# Mutating a minibinder against CtrA

The target is CtrA, a two-component cell cycle response regulator from Rhodobacterales.

Target sequence, possibly one domain of the protein: MRILLTDMTWHMAIVAKSLRDAGFFVTEAGDVSELLEFAQTGEQDGILIDPDLPQADARVILRQLRSLKGRTPICVHTRRDVDRIAMLAAGADDVFDADITMPEMSARLQSFVRRAAGFGSPVLRIGDLQIDLAAQSVHLGDMPIRLTRLEYELIETMALRRGALITRDEIMLQLYAWQDEPDAKIIDVYICRIRAKLAAAGATEDLISTSFSQGYRLSARPSEVLPNAA

Starting binder sequence: MEISEREAKRLVRAAKAIMVALHEESDDPTFKRNTERLFENLFGKPTPEEILEAFRKNGLLDAAIEYARGRLSRRRLYEIMKEVIEAQ

Structure prediction before any mutation:
């Protein structure tokens, strides 16, 4: 999961580090202009805002973010007093307690992200494929699939799309967020590696569909092949 | 004040990462508090001019310009920032 957050205060810089240690990808916005730019042009699963914004009204910024990202979860966190009702009314989905622990913050962010994608269970199921968001692990039936961090993020991102197409450019934004970007062709290499690992674990279906020159989808319903029911 | 927006963003990202690392590596509560205070003084500025002014007010202007222009290493910036925090 990729979280866009504000790191304009020391506490939020520590939160960014703690989220990375918990396995999140983090895009840090260092000012309000950068926050709005990244929200508009980037790929993120959730947004985490400290309402203590220099020279800006947090309510105005929340309304702008909600307008840009109608489905993306927006959570508020601060160690200072906050008008929780005003934040929710402006478009925040939740306002975390000032003393929230990092394990609880991680669990709440994951819960909002999976529910925004339409999943009720913290284990995502796509055919025989199981993606455990809390453990950041993948199984095919009972077989664990050993993925690199980037391979895991890619399969998780596709799963959260519920079979919708994700383009190579969207994948690049999810994995790299404009920083240290390789050639976008690397995505095809990652997909090839994931397919090989699924096949080695006994996958009898191609769960990953390629749309020529456009991107990929992860689905249990291959349009061209019907699996044997036995 | 003559750095580009791209150079200013690169400087800010490096300086933030350095300050988080310095804070984590220190056992001295005074050093940790000074690091937190310096962070609050340096960051949240929208323009390269305001960013450099914040660095100037905190004794970091020369290091900021040299790093932003690629003439100073990240390790040397780390050492300079550590010295500034220690001197507070």
């Amino acid at each position: 999961m990729r979280i866009l957050l504000t790191d304009m205060t020391w506490h939020m810089a520590i939160v960014a580090k703690s989220l990375r240690d918990a396995g999140f990808f983090v895009t840090e916005a260092g000012d309000v202009s950068e926050l709005l730019e990244f929200a508009q042009t980037g790929e993120q699963d959730g947004i985490l805002i400290d309402p203590d914004l220099p020279q800006a009204d947090a309510r105005v910024i929340l309304r702008q973010l909600r307008s840009l990202k109608g489905r993306t979860p927006i959570c508020v966190h601060t160690r200072r007093d906050v008008d929780r009702i005003a934040m929710l009314a402006a478009g925040a989905d939740d306002v975390f307690d000032a003393d929230i622990t990092m394990p609880e913050m991680s669990a709440r962010l994951q819960s909002f992200v999976r529910r925004a994608a339409g999943f009720g269970s913290p284990v995502l199921r796509i055919g025989d494929l199981q993606i455990d968001l809390a453990a950041q692990s993948v199984h095919l039936g009972d077989m664990p699939i050993r993925l690199t961090r980037l391979e895991y993020e890619l399969i998780e991102t596709m799963a959260l799309r519920r079979g919708a197409l994700i383009t190579r450019d969207e994948i690049m934004l999810q994995l790299y967020a404009w920083q240290d970007e390789p050639d976008a062709k690397i995505i095809d290499v990652y997909i090839c590696r994931i397919r090989a690992k699924l096949a080695a674990a006994g996958a009898t279906e191609d769960l990953i569909s390629t749309s020529f020159s456009q991107g990929y989808r992860l689905s249990a319903r291959p349009s061209e092949v019907l699996p044997n029911a036995a | 004040m003559e750095i580009s927006e791209r150079e200013a963003k690169r400087l800010v990202r490096a300086a933030k990462a350095i300050m988080v690392a310095l804070h984590e590596e220190s056992d001295d509560p005074t050093f940790k508090r000074n690091t937190e205070r310096l962070f609050e003084n340096l960051f949240g500025k929208p323009t390269p001019e305001e960013i450099l002014e914040a660095f100037r007010k905190n004794g970091l202007l020369d290091a900021a310009i040299e790093y932003a222009r690629g003439r100073l290493s990240r390790r040397r910036l780390y050492e300079i920032m550590k010295e500034v925090i220690e001197a507070q």

Nothing here was measured: all structures and effects on binding are computed predictions.

Mutant 1. A first look at p.Lys9Val + p.Met19Leu + p.Glu24Asp predicts much weaker binding than the starting design. In the binder's first helix, Lys9 forms salt bridges with target Asp31 and Glu34, Met19 grazes target Trp10, and Glu24 pairs with target Lys17. Valine removes a positive charge and aspartate shortens the reach of a negative one, so both pairings may suffer. The mutant has no reliable pose from which to assign blame.

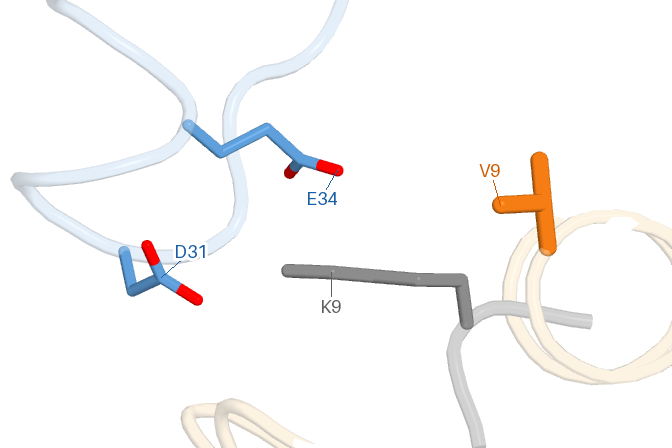
Binder p.Lys9Val with target Asp31 and Glu34; in close-ups, the old side chain is gray, the new one orange and target residues blue. In every panel, a dashed line is a polar contact in that particular model; the text goes by what most predictions agree on, which may be fewer bonds.

Mutant 2. With p.Gly44Ala, the binder is predicted to hold the target more firmly. Gly44, in a binder loop, brushes target Met8, Gly30, Asp31 and Pro54, whereas alanine makes no lasting contact. The contacts do not explain the gain, though alanine may steady the loop by restricting its backbone. This becomes the best design so far.

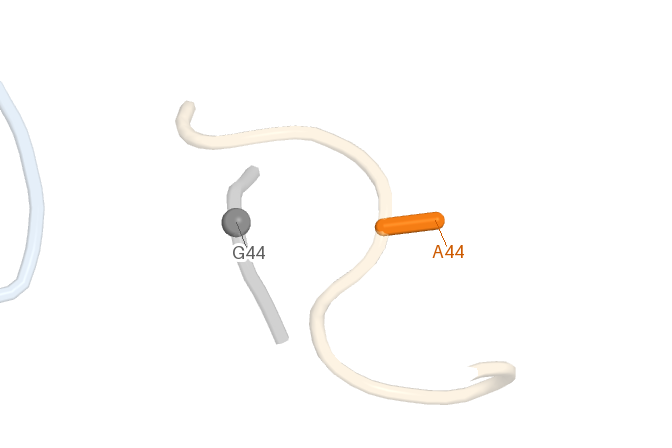
Binder p.Gly44Ala, with the old binder laid onto the new pose and no target residue near enough to draw.

Mutant 3. What p.Phe39Tyr does is reduce predicted binding. Phe39, in the binder's second helix, rests against target Thr9, Trp10 and Ala13. Tyrosine's hydroxyl adds a hydrogen bond to the backbone of target Asp7, but the ring loses Thr9. In this setting the new bond may not repay the lost packing, and Phe39 stays.

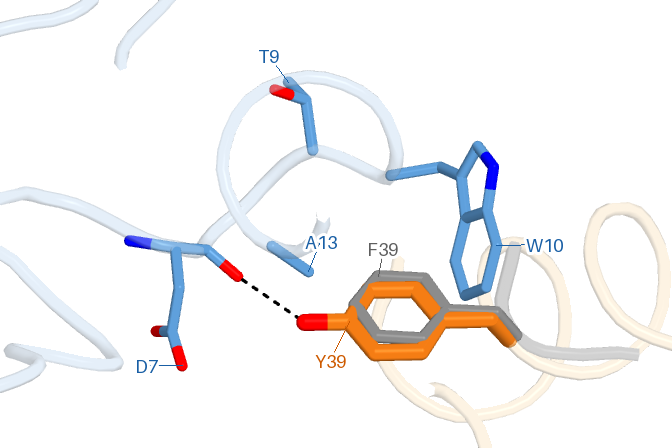
Binder p.Phe39Tyr with target Asp7, Thr9, Trp10 and Ala13.

Mutant 4. On a quick assessment, p.Met19Leu seems about neutral for predicted binding. Both hydrophobic side chains only graze target Trp10, which fits the result, although neighboring binder Val20 gains contact with target Ile14. The mutation is not kept.

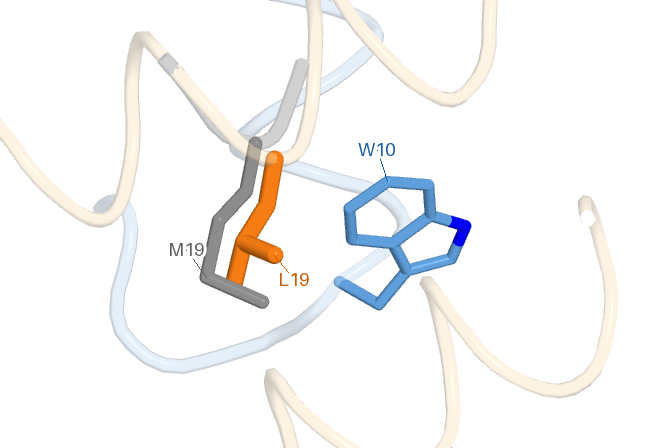
Binder p.Met19Leu with target Trp10.

Mutant 5. With p.Phe31Ile + p.Phe39Tyr + p.Lys45Arg, the modelled hold on the target is far weaker. Binder Tyr39 keeps phenylalanine's packing against target Thr9, Trp10 and Ala13 and hydrogen-bonds to target Asp7. Binder positions 31, in the second helix, and 45, in a loop, make no steady target contact before or after. The interface offers no clear explanation; losing the Phe31 ring might disturb the binder's own fold. All three are dropped.

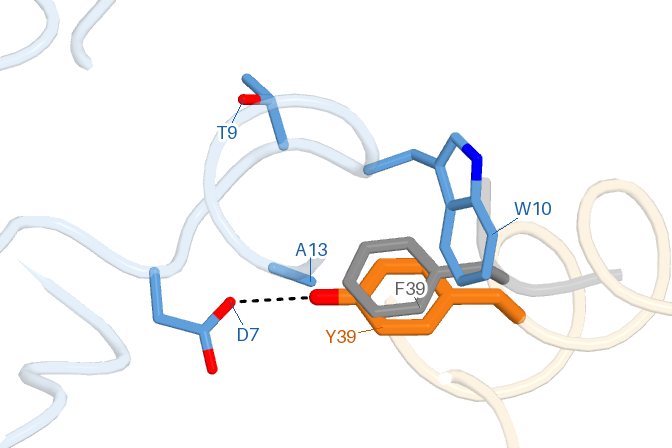
Binder p.Phe39Tyr with target Asp7, Thr9, Trp10 and Ala13.

Mutant 6. The effect of p.Ala14Ser + p.Phe39Tyr + p.Ile80Val is to boost predicted binding. Binder Tyr39 now bonds to the backbone of target Asp7 while retaining Thr9, Trp10 and Ala13. Binder Glu40 gains packing against target Thr9 and Trp10, though binder Lys16 loses its bond to the Asp7 backbone. Binder positions 14 and 80, in the first and fifth helices, have no steady target contact in either form. Since tyrosine alone is unfavorable, these two may adjust how the helices sit, but no single mutation can be credited. All three enter the best design so far.

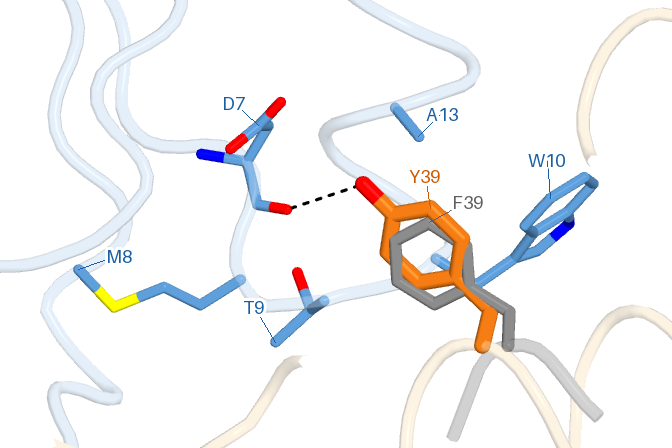
Binder p.Phe39Tyr with target Asp7, Met8, Thr9, Trp10 and Ala13.

Mutant 7. At first pass, p.Lys16Phe + p.Thr35Glu + p.Glu36Asp looks very harmful to predicted binding. Binder Lys16, in the first helix, forms a salt bridge with target Asp7, which phenylalanine cannot do. In the second helix, binder Thr35 skims target Trp10 and Glu36 lies against it, so the mutations add a charge beside that ring and shorten a side chain touching it. Any of these could matter, but no dependable pose emerges. None is kept.

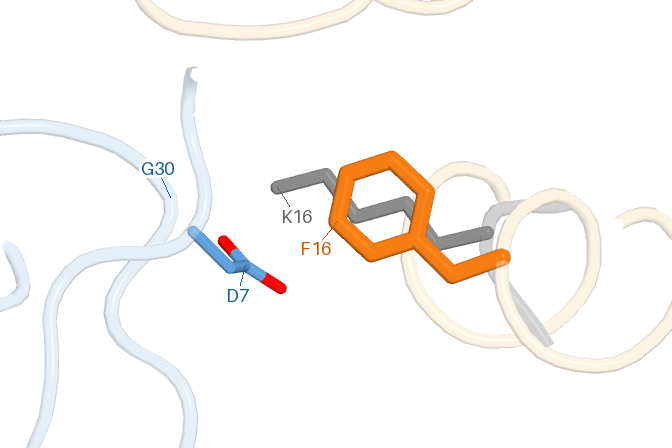
Binder p.Lys16Phe, laid onto the earlier design's pose, with target Asp7 and Gly30.

Mutant 8. With p.Lys9Tyr + p.Glu40Lys, the binder is expected to grip far less firmly, and its placement becomes uncertain. In the best design so far, binder Lys9 touches target Glu34 and pairs with Glu37, while binder Glu40 packs against target Thr9 and Trp10 and bonds to the Trp10 backbone. Tyrosine gives up the charge pairing, and lysine cannot accept a hydrogen bond as a carboxylate does. Both are plausible costs, and both mutations are discarded.

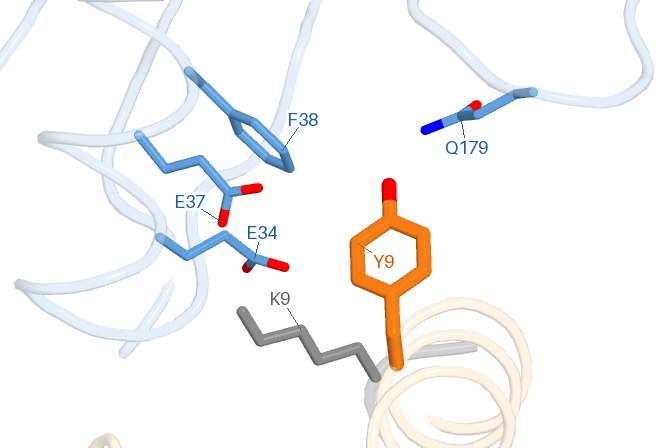
Binder p.Lys9Tyr, laid onto the earlier design's pose, with target Glu34, Glu37, Phe38 and Gln179.

Mutant 9. What p.Glu24Asn does is cut predicted binding sharply. Binder Glu24 lies along target Lys17 and forms a salt bridge with it; the shorter, neutral asparagine only brushes target Ile14 and Lys17. Other contacts shift too, but this single mutation suggests that the position needs glutamate's charge, its reach or both. Glu24 stays.

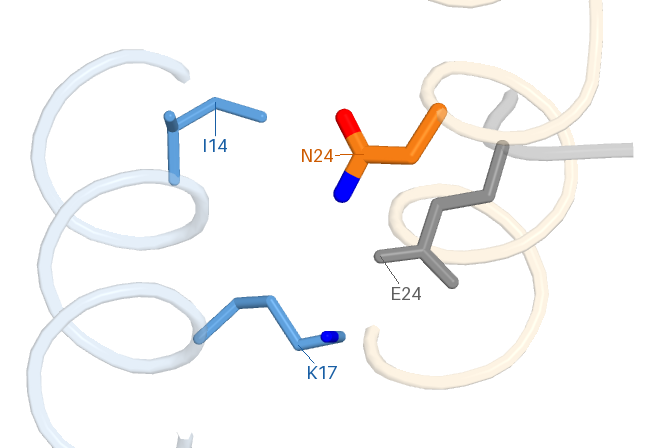
Binder p.Glu24Asn with target Ile14 and Lys17.

Mutant 10. A quick reading of p.Glu50Val predicts a large loss of binding. Glu50, in the binder's third helix, has only a faint contact with target Gln55, and valine has no steady one. That seems too little to explain the loss. Binder Glu40 also loses its packing against target Thr9 and Trp10, so valine, which suits helices poorly, may act indirectly. It is not retained.

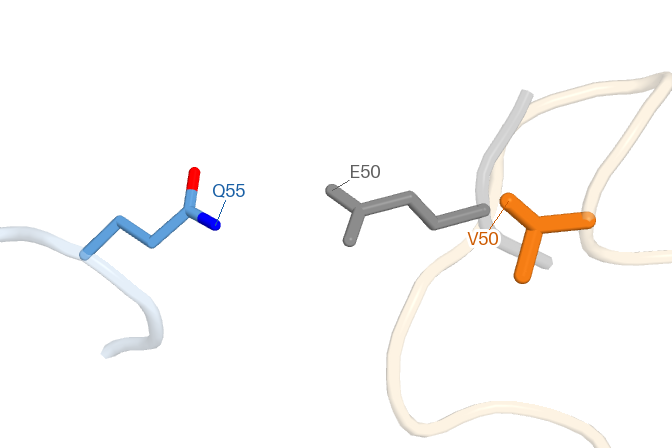
Binder p.Glu50Val with target Gln55.

Mutant 11. With p.Lys9Asp + p.Val20Leu + p.Glu24Leu, the computed grip is much looser and no trustworthy pose is found. Aspartate puts a negative charge where binder Lys9 faced target Glu34 and Glu37. Binder Leu24 cannot form a salt bridge with target Lys17, and Leu20 adds bulk where valine met target Trp10. The charge changes are likely suspects, though neither is isolated. The set is dropped.

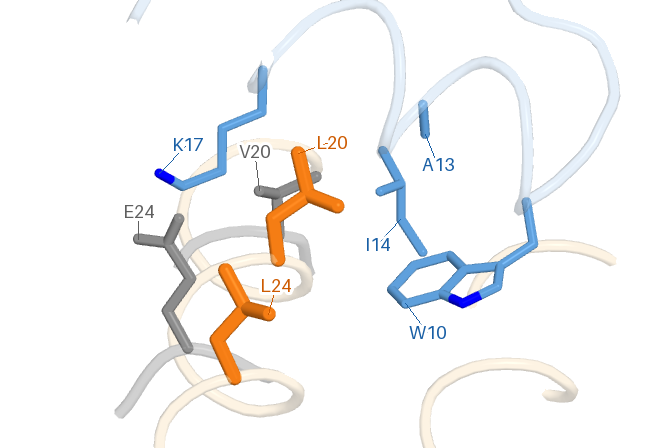
Binder p.Val20Leu + p.Glu24Leu with target Trp10, Ala13, Ile14 and Lys17.

Mutant 12. The result of p.Arg13Tyr + p.Glu40Asp is reduced predicted binding. Arg13, in the binder's first helix, forms a salt bridge with target Glu34, whereas tyrosine merely grazes target Gln179. Binder Asp40 keeps the hydrogen bond to the backbone of target Trp10 but loses glutamate's packing against Thr9 and Trp10. Either loss could contribute, and the pair is set aside.

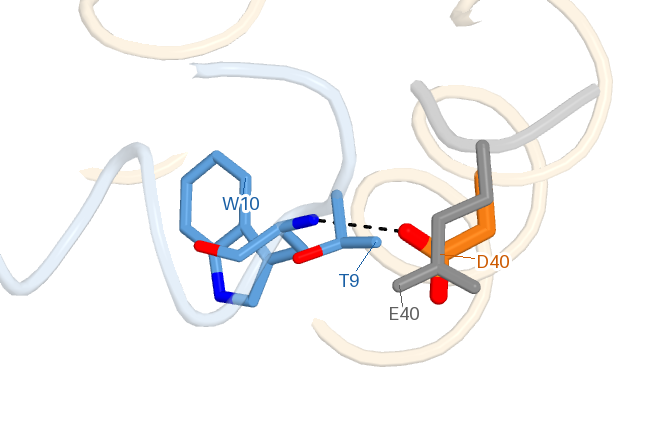
Binder p.Glu40Asp with target Thr9 and Trp10.

Mutant 13. On first inspection, p.Lys9Tyr + p.Pro46Trp seems to hurt predicted binding badly. Binder Lys9 again gives up the charge that pairs with target Glu37. Pro46, in a binder loop, nestles against target Pro54 and Gln55; tryptophan is much larger and lacks proline's backbone constraint. Crowding or a looser loop may contribute, but there is no credible pose to check. Neither mutation is kept.

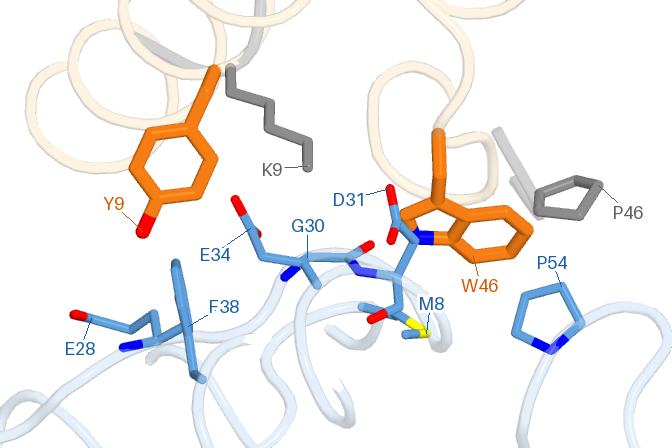
Binder p.Pro46Trp + p.Lys9Tyr, laid onto the earlier design's pose, with target Met8, Glu28, Gly30, Asp31, Glu34, Phe38 and Pro54.

Mutant 14. With p.Thr35Ile + p.Glu40Asp, the binder is predicted to hold on more firmly. Where binder Thr35 only skimmed target Trp10, isoleucine packs against it, a good match of hydrophobic side chain and aromatic ring. Binder Asp40 loses packing with Trp10 but keeps the bond to its backbone and the contact with target Thr9. Binder Lys16 regains its bond to the backbone of target Asp7, and binder Ala44 makes a backbone-to-backbone hydrogen bond with target Met8. Ile35 is an appealing explanation, but it is never tested alone. Both mutations join the best design so far.

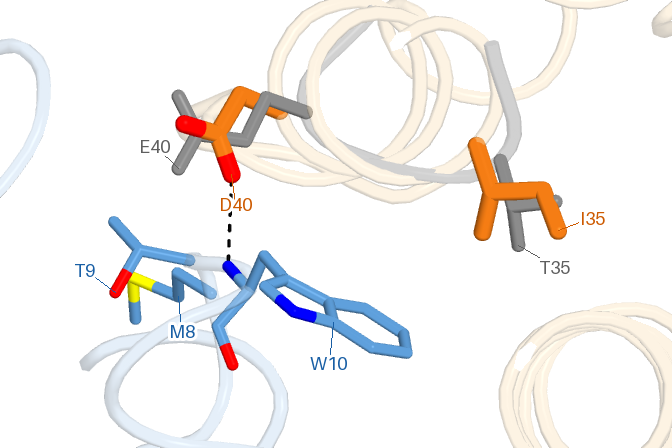
Binder p.Glu40Asp + p.Thr35Ile with target Met8, Thr9 and Trp10.

Mutant 15. What p.Val20Ile + p.Glu24Ala does is lower predicted binding. Binder Ile20 meets target Trp10 as valine did, while Ala24 loses both the packing and the salt bridge with target Lys17. Given mutant 9, losing glutamate is the likelier cause. Val20 and Glu24 remain.

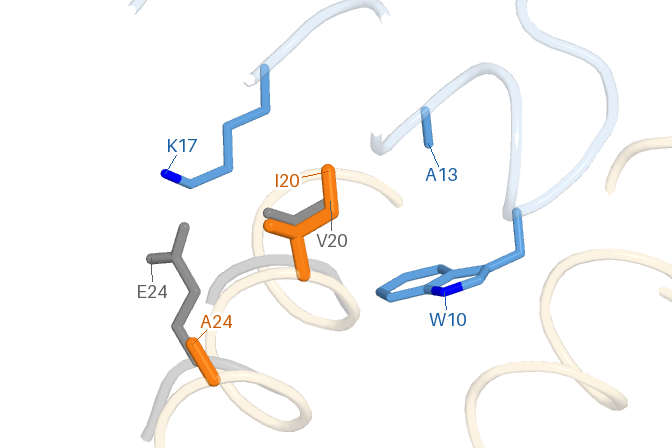
Binder p.Val20Ile + p.Glu24Ala with target Trp10, Ala13 and Lys17.

Mutant 16. A fresh pass on p.Met19Leu predicts a large drop in binding. Binder position 19 still only grazes target Trp10, but binder Asp40 loses target Thr9, Ala44 loses its bond to target Met8, and Pro46 loses target Pro54 while gaining Asp31. The same mutation is about neutral in mutant 4, so its effect appears to depend on the surrounding sequence, perhaps through the binder's internal packing. Met19 stays.

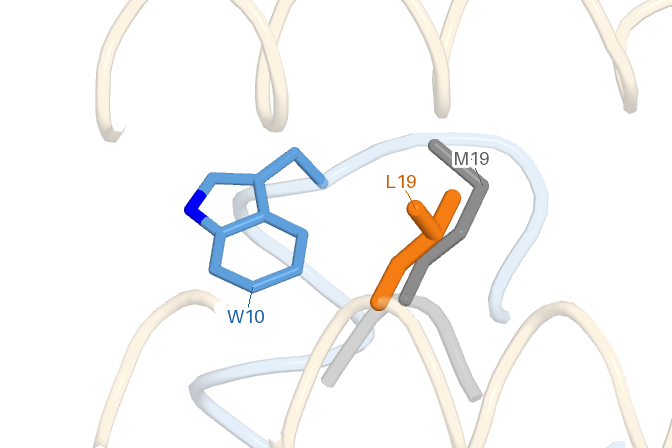
Binder p.Met19Leu with target Trp10.

Mutant 17. With p.Met19Val + p.Glu24Arg, the predicted hold is far weaker. Binder Val19 loses methionine's light touch on target Trp10. Arg24 replaces the partner of target Lys17 with a like charge and makes no steady contact, which suggests repulsion. The binder's Asp40 contact with target Thr9 and Ala44 bond to target Met8 also disappear. The two mutations may share the blame, and neither is kept.

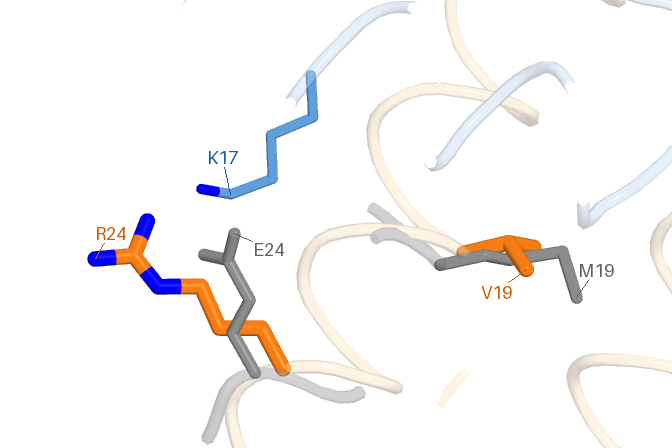
Binder p.Glu24Arg + p.Met19Val with target Lys17.

The best design overall is mutant 14, carrying p.Ala14Ser + p.Thr35Ile + p.Phe39Tyr + p.Glu40Asp + p.Gly44Ala + p.Ile80Val. It is predicted to bind far better than the starting design, with a confidently modelled interface.

Final binder sequence: MEISEREAKRLVRSAKAIMVALHEESDDPTFKRNIERLYDNLFAKPTPEEILEAFRKNGLLDAAIEYARGRLSRRRLYEVMKEVIEAQ

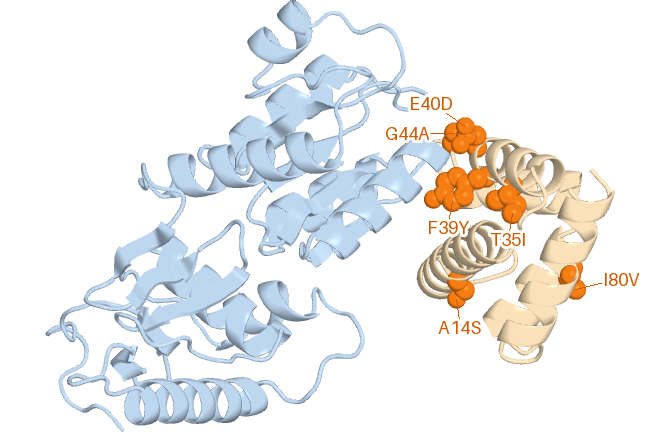
The whole final complex, with the target pale blue, the binder pale orange and side chains that differ from the start as orange spheres.

The predictions favor a binder that surrounds target Trp10, using hydrophobic Val20 and Ile35, the rings of His23 and Tyr39, and the side chain of Glu36. They also favor hydrogen bonds to the neighboring target backbone: binder Lys16 and Tyr39 to Asp7, Asp40 to Trp10, and Ala44 to Met8. Tyr39 and Asp40 appear in improved designs only alongside particular partners. In the binder's loop, compact Pro46 fits against target Pro54 and Gln55.

Around this core, the predictions favor complementary charges: binder Lys16 for target Asp7 and, most clearly, Glu24 for target Lys17, since every mutant replacing that glutamate fares worse. Binder Lys9 and Arg13 also seem worth keeping positive, though they are only changed in combinations and are not among the final design's main contacts. The changes to avoid are removing or reversing these charges, and casually replacing binder Met19 or Glu50, whose faint target contacts understate their predicted importance.